The binder covered a surface formed by the β-strands and adjoining loops of large ribosomal subunit protein bL21 from Gammaproteobacteria. The starting design, a helical minibinder of 63 residues, laid its first two helices against this mix of hydrophobic and polar side chains. All structures and binding outcomes described here were predicted by computation, not measured.

Target sequence: MYAVFESGGKQHRVVPGETLTLERLDAPIGSDVSFDSVLMVKDQEKDKVSVGTPYLANCKVNARVVSHSRQPKITVIKFKRRKNYLRRKGHRQHTTLVEITSIEQKGK

Starting binder: GDDDFAEILQDLIQVAKKNPDDPEILRRIRFYLERFLAQADSEGFRLEAREIYRYVKRLIEKQ

Each variant was made from, and compared with, the best design up to that point, called the parent sequence. All swaps were in the binder.

## Variant 1: position 35

Changing arginine 35 to glutamate, in the second helix, was predicted to be tolerated. The arginine had rested against the target's Gln11, whereas the glutamate found no lasting partner. That contact apparently contributed little in this design, and the parent sequence stayed.

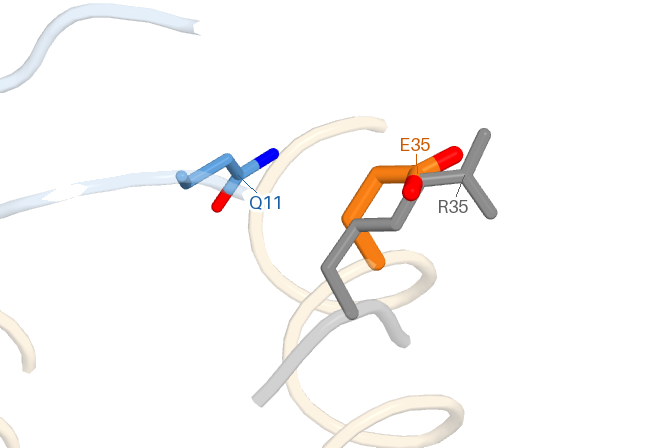
Arginine 35 to glutamate near target Gln11, with the old side chain gray, the new one orange and target residues blue. These views use one predicted model apiece and draw its polar contacts as dashes; the discussion ignores those that don't recur across predictions.

## Variant 2: position 24

With glutamate 24 to asparagine, also in the second helix, predicted affinity held steady. The shorter side chain only grazed the target's Thr53, and binder Arg28 lost its hydrogen bond to the backbone of target Gly52. Neither contact seemed essential, but with nothing gained the swap was set aside.

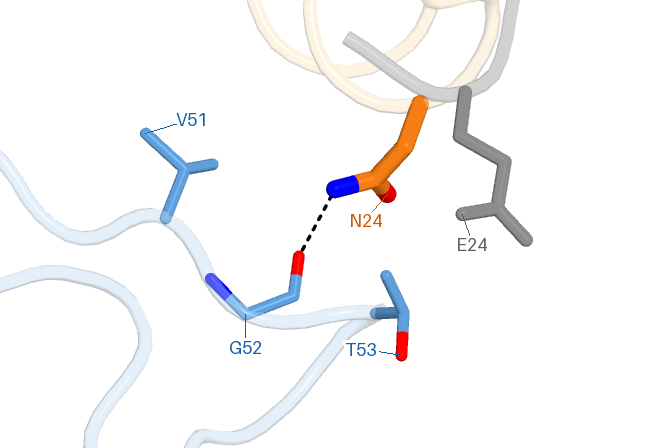
Glutamate 24 to asparagine beside target Val51, Gly52 and Thr53.

## Variant 3: positions 4 and 11

Two swaps in the first helix, aspartate 4 to asparagine and aspartate 11 to glutamate, were together predicted to be damaging. Asp4 had formed a salt bridge with target Arg13, while Asp11 had paired with target Lys42 and hydrogen-bonded to target Tyr2. The variant could not be placed reliably on the target, so its contacts were unknown. Either removing one charge or lengthening the other side chain could have been responsible, and both swaps were dropped.

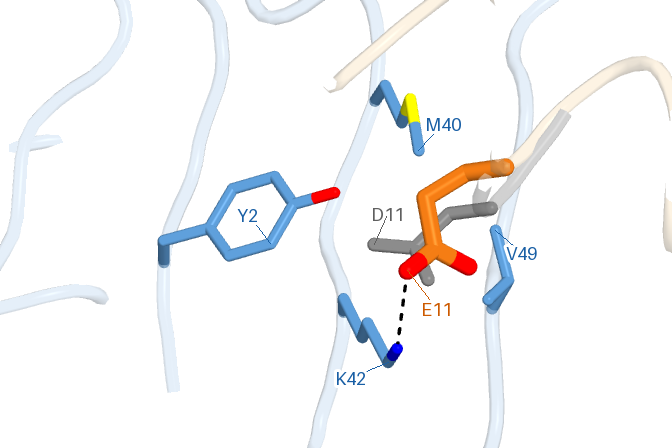
Aspartate 11 to glutamate near target Tyr2, Met40, Lys42 and Val49.

## Variant 4: position 32

Swapping tyrosine 32 to phenylalanine in the second helix was expected to enhance affinity. The tyrosine had leaned on target Leu39 and hydrogen-bonded to its backbone. Without the hydroxyl, the ring nestled among the target's Val4, Leu39, Met40 and Val51. Binder Ile25 also reached Val51, and binder Arg28 moved its hydrogen bond to that residue's backbone. Fuller burial in a hydrophobic patch probably outweighed the lost polar bond. This became the parent sequence.

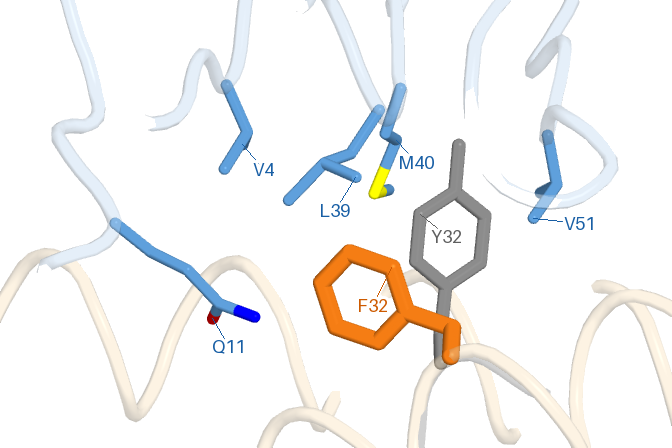
Tyrosine 32 to phenylalanine among target Val4, Leu39, Met40 and Val51, with the old binder superimposed on the new pose.

## Variant 5: position 5

Predicted affinity was essentially unchanged by phenylalanine 5 to tryptophan, in the first helix. The larger ring lay against target Gln11, which the phenylalanine had only brushed. The extra contact brought no evident benefit, and the parent sequence was retained.

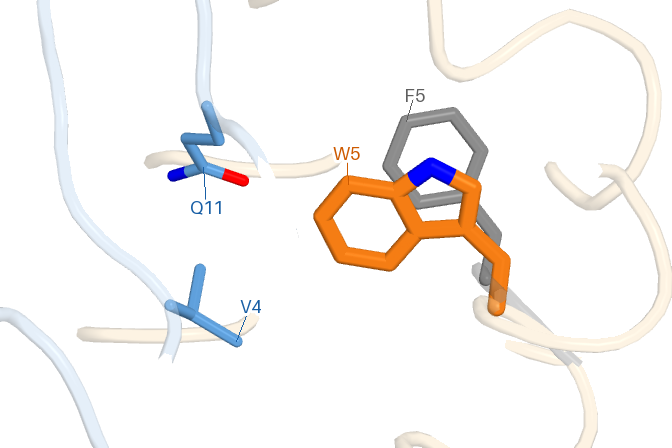
Phenylalanine 5 to tryptophan near target Val4 and Gln11.

## Variant 6: positions 28 and 36

When arginine 28 to tyrosine was combined with phenylalanine 36 to tyrosine, predicted affinity fell. Tyr28 traded the arginine's hydrogen bond to target Val51 for bonds to the backbone of Gly52 and Pro54, and Tyr36 lost a faint contact with target Gln11. Elsewhere, binder Lys18 lost its salt bridge to target Asp47. The new bonds may have come at the cost of a poorer overall fit, and the pair was discarded.

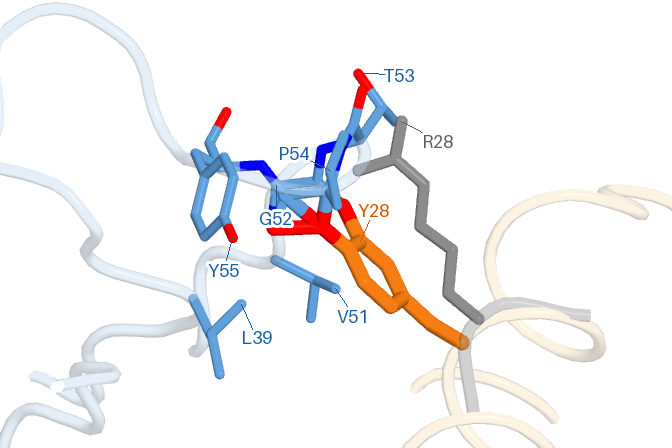
Arginine 28 to tyrosine beside target Val51, Gly52, Thr53 and Pro54, with the old binder superimposed on the new pose.

## Variant 7: position 12

The swap of leucine 12 to arginine, in the first helix, was predicted to be severely damaging. The leucine had sat against target Met40, and with arginine no dependable binding arrangement emerged. Burying a charge without a partner is costly, which likely explained the result. Leucine stayed.

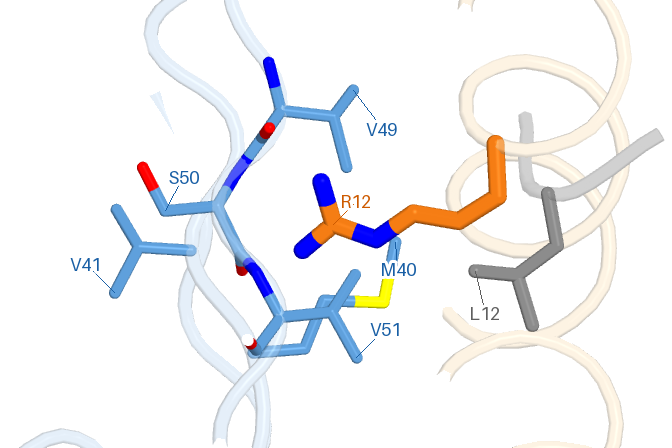
Leucine 12 to arginine near target Met40, Val49 and Val51, with the variant superimposed on the earlier pose.

## Variant 8: positions 7 and 28

Pairing glutamate 7 to proline with arginine 28 to asparagine was expected to reduce affinity. Asn28 preserved the arginine's contacts, but Pro7 gave up a salt bridge with target Arg13 and hardly reached target Tyr2. Proline also lacks the backbone NH that helices use for hydrogen bonding. It was therefore the likelier cause, though it was not tested alone. Neither swap was kept.

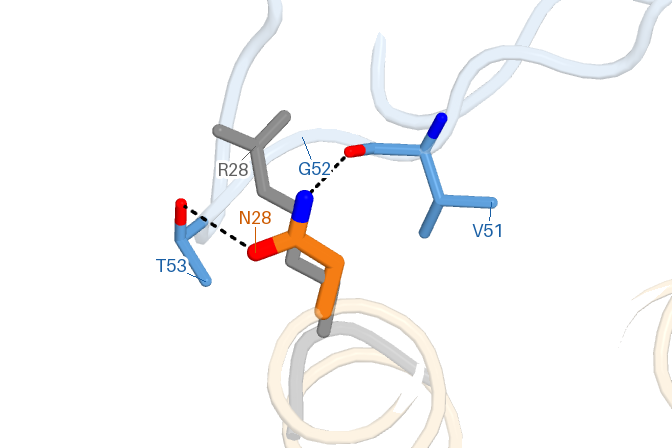
Arginine 28 to asparagine beside target Val51, Gly52 and Thr53.

## Variant 9: positions 4 and 8

Predicted affinity rose with aspartate 4 to glycine plus isoleucine 8 to valine. Glycine gave up the salt bridge with target Arg13, but also removed a negative charge from near target Glu18. Valine kept the isoleucine's contacts with target Tyr2, Val4, Arg13 and Met40, and binder Phe5 now pressed against target Gln11 and Arg13. Relief of repulsion or closer seating of the first helix could each have helped. Both swaps entered the parent sequence.

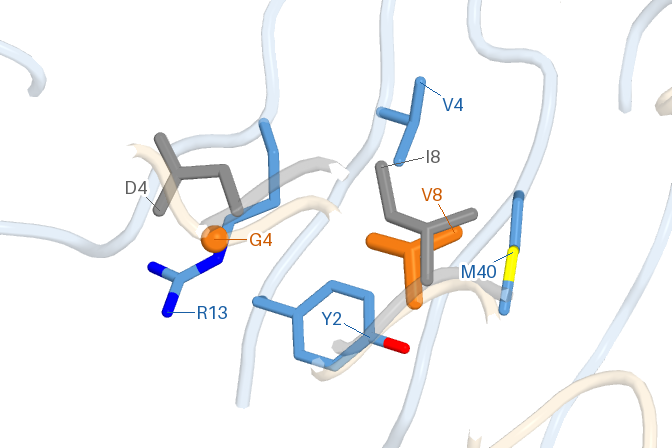
Isoleucine 8 to valine and aspartate 4 to glycine near target Tyr2, Val4, Arg13 and Met40.

## Variant 10: position 15

Valine 15 to histidine, in the first helix, left predicted affinity about the same. Histidine lay against target Val49 as valine had, while binder Ile25 lost touch with target Val51. The site seemed to accept a larger, more polar side chain, but the parent sequence stood.

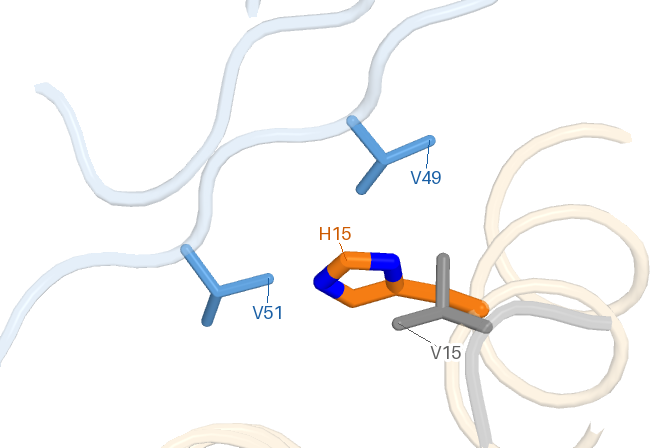
Valine 15 to histidine beside target Val49 and Val51.

## Variant 11: positions 11 and 31

The combination of aspartate 11 to serine and phenylalanine 31 to tyrosine was predicted to be damaging. Serine hydrogen-bonded to target Tyr2 and Lys42 but could not supply the salt bridge. Tyr31 touched target Pro54 just as phenylalanine had, and binder Gln39 lost a hydrogen bond to target Gln11. The missing charge was a plausible cause, although the added hydroxyl could not be excluded. Both swaps were abandoned.

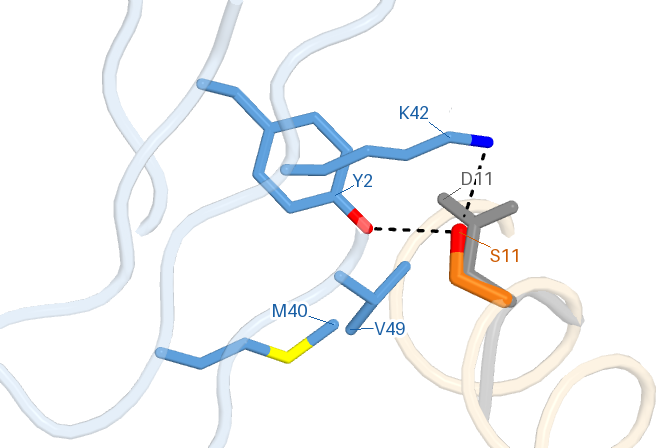
Aspartate 11 to serine near target Tyr2, Met40, Lys42 and Val49.

## Variant 12: positions 5 and 15

Applied together, phenylalanine 5 to tryptophan and valine 15 to histidine were predicted to be advantageous. Trp5 covered the same target residues as Phe5 now did: Val4, Gln11, His12 and Arg13. His15 stayed on target Val49. The contacts did not explain the gain. Each swap had been neutral alone, though tryptophan had been tried before positions 4 and 8 changed, so context may have mattered. The pair was carried forward.

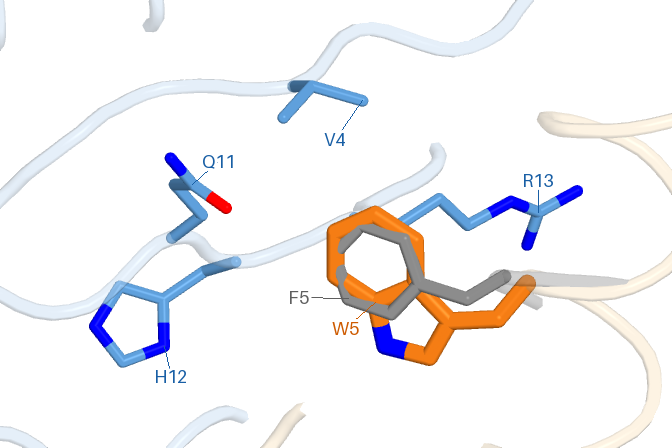
Phenylalanine 5 to tryptophan against target Val4, Gln11, His12 and Arg13.

## Variant 13: position 31

Following the swap of phenylalanine 31 to methionine, predicted affinity increased. In this parent sequence the phenylalanine had no persistent target contact, whereas methionine reached from the second helix to target Thr53 and Pro54. A flexible hydrophobic chain probably followed this loop more easily than a rigid ring. Methionine was kept.

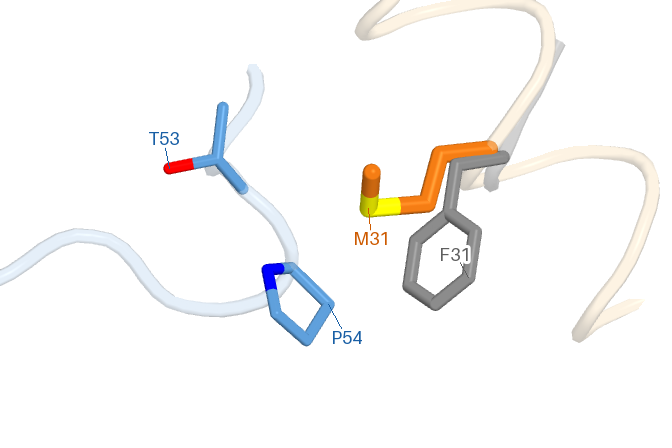
Phenylalanine 31 to methionine beside target Thr53 and Pro54.

## Variant 14: positions 28 and 35

Arginine 28 to phenylalanine, made alongside arginine 35 to histidine, was predicted to be tolerated. Phe28 lost the backbone hydrogen bond to target Val51 but lay against Leu39, Val51 and Pro54. By this stage Arg35 had acquired a salt bridge with target Glu6 and a hydrogen bond to target Tyr55, and histidine made neither. Added hydrophobic packing may have offset the polar losses. The parent sequence did not change.

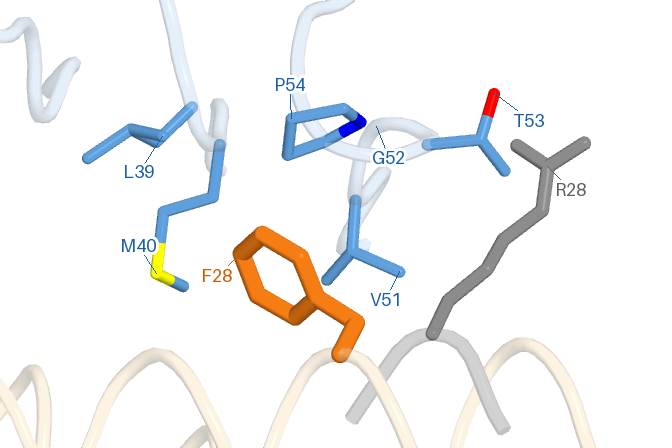
Arginine 28 to phenylalanine near target Leu39, Val51 and Pro54.

## Variant 15: positions 11 and 28

With aspartate 11 to serine and arginine 28 to histidine, predicted affinity decreased sharply. His28 retained the arginine's contacts with target Val51 and Thr53, while Ser11 again replaced the salt bridge to target Lys42 with a hydrogen bond. This strengthened the suspicion that position 11 needed its charge, but the contacts did not account for so large a drop. Neither swap was adopted.

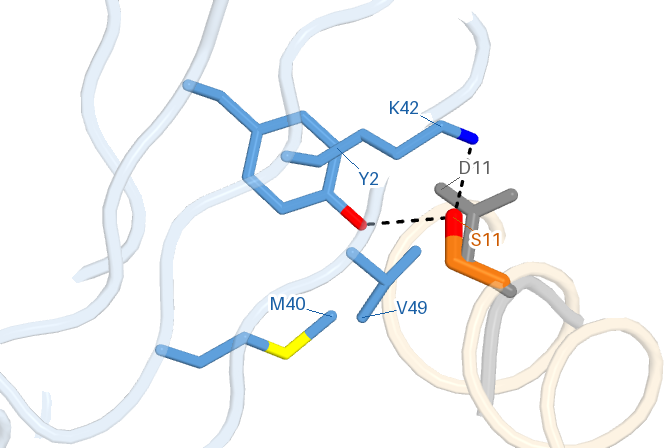
Aspartate 11 to serine beside target Tyr2 and Lys42.

## Variant 16: positions 39 and 57

Glutamine 39 to valine in the second helix, with lysine 57 to glutamine in the third, was expected to enhance affinity. Val39 stayed against target Gln11 without the glutamine's hydrogen bond to its backbone, and binder Asp41 lost a salt bridge with target Lys10. Position 57 made no stable target contact before or after. These changes offered no clear reason for the gain, and neither swap could be credited alone. Both were kept.

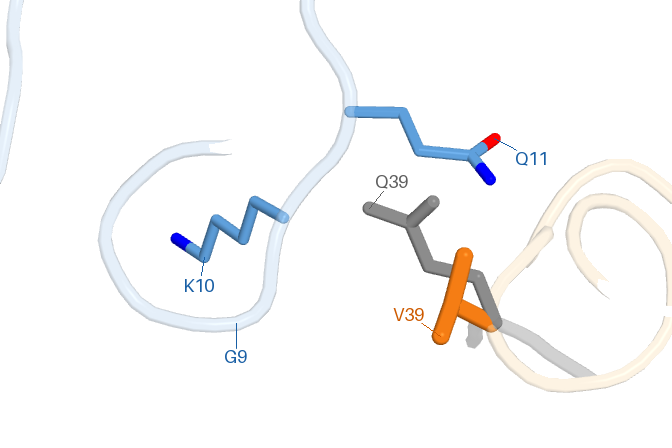
Glutamine 39 to valine near target Gly9, Lys10 and Gln11.

## What the target wants from a binder

Variant 16 was the best design overall, with a confidently modelled interface and far higher predicted affinity than the start. It carried Gly4, Trp5, Val8, His15, Met31, Phe32, Val39 and Gln57.

Final binder: GDDGWAEVLQDLIQHAKKNPDDPEILRRIRMFLERFLAVADSEGFRLEAREIYRYVQRLIEKQ

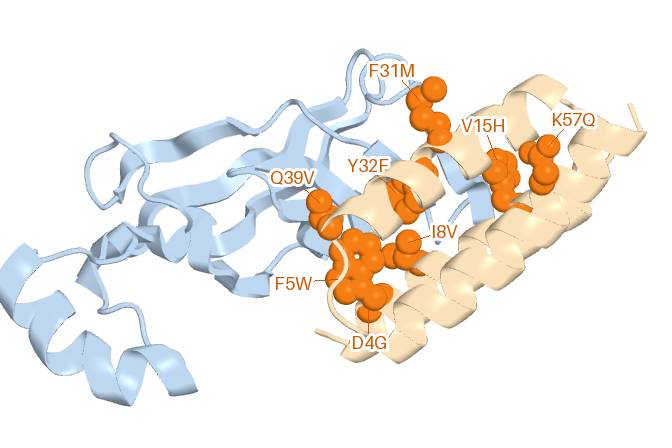
The final complex, with the target pale blue, the binder pale orange and side chains that differ from the start as orange spheres.

The predictions favored a hydrophobic center, with binder Val8, Leu12 and Phe32 gathered around target Met40. Position 32 did better with a plain aromatic ring than with tyrosine. Beside this center, the favored design had a large aromatic at position 5, over the target strand from Gln11 to Arg13, and flexible methionine at position 31, against the Thr53 and Pro54 loop.

Around the edge, the predictions favored keeping binder Glu7 opposite target Arg13 and binder Asp11 opposite target Tyr2 and Lys42, although these positions were only changed in paired swaps. Arg28, which hydrogen-bonded to the target backbone, was never bettered. Binder positions 15, 24 and 35 looked more permissive, and the salt bridge from position 4 was dispensable.

The clearest thing to avoid was arginine at position 12, and probably any buried charge there. Proline at position 7 and replacements for Asp11 were also suspect. Added polar contacts were no guarantee of higher predicted affinity, and several improved variants gave one up.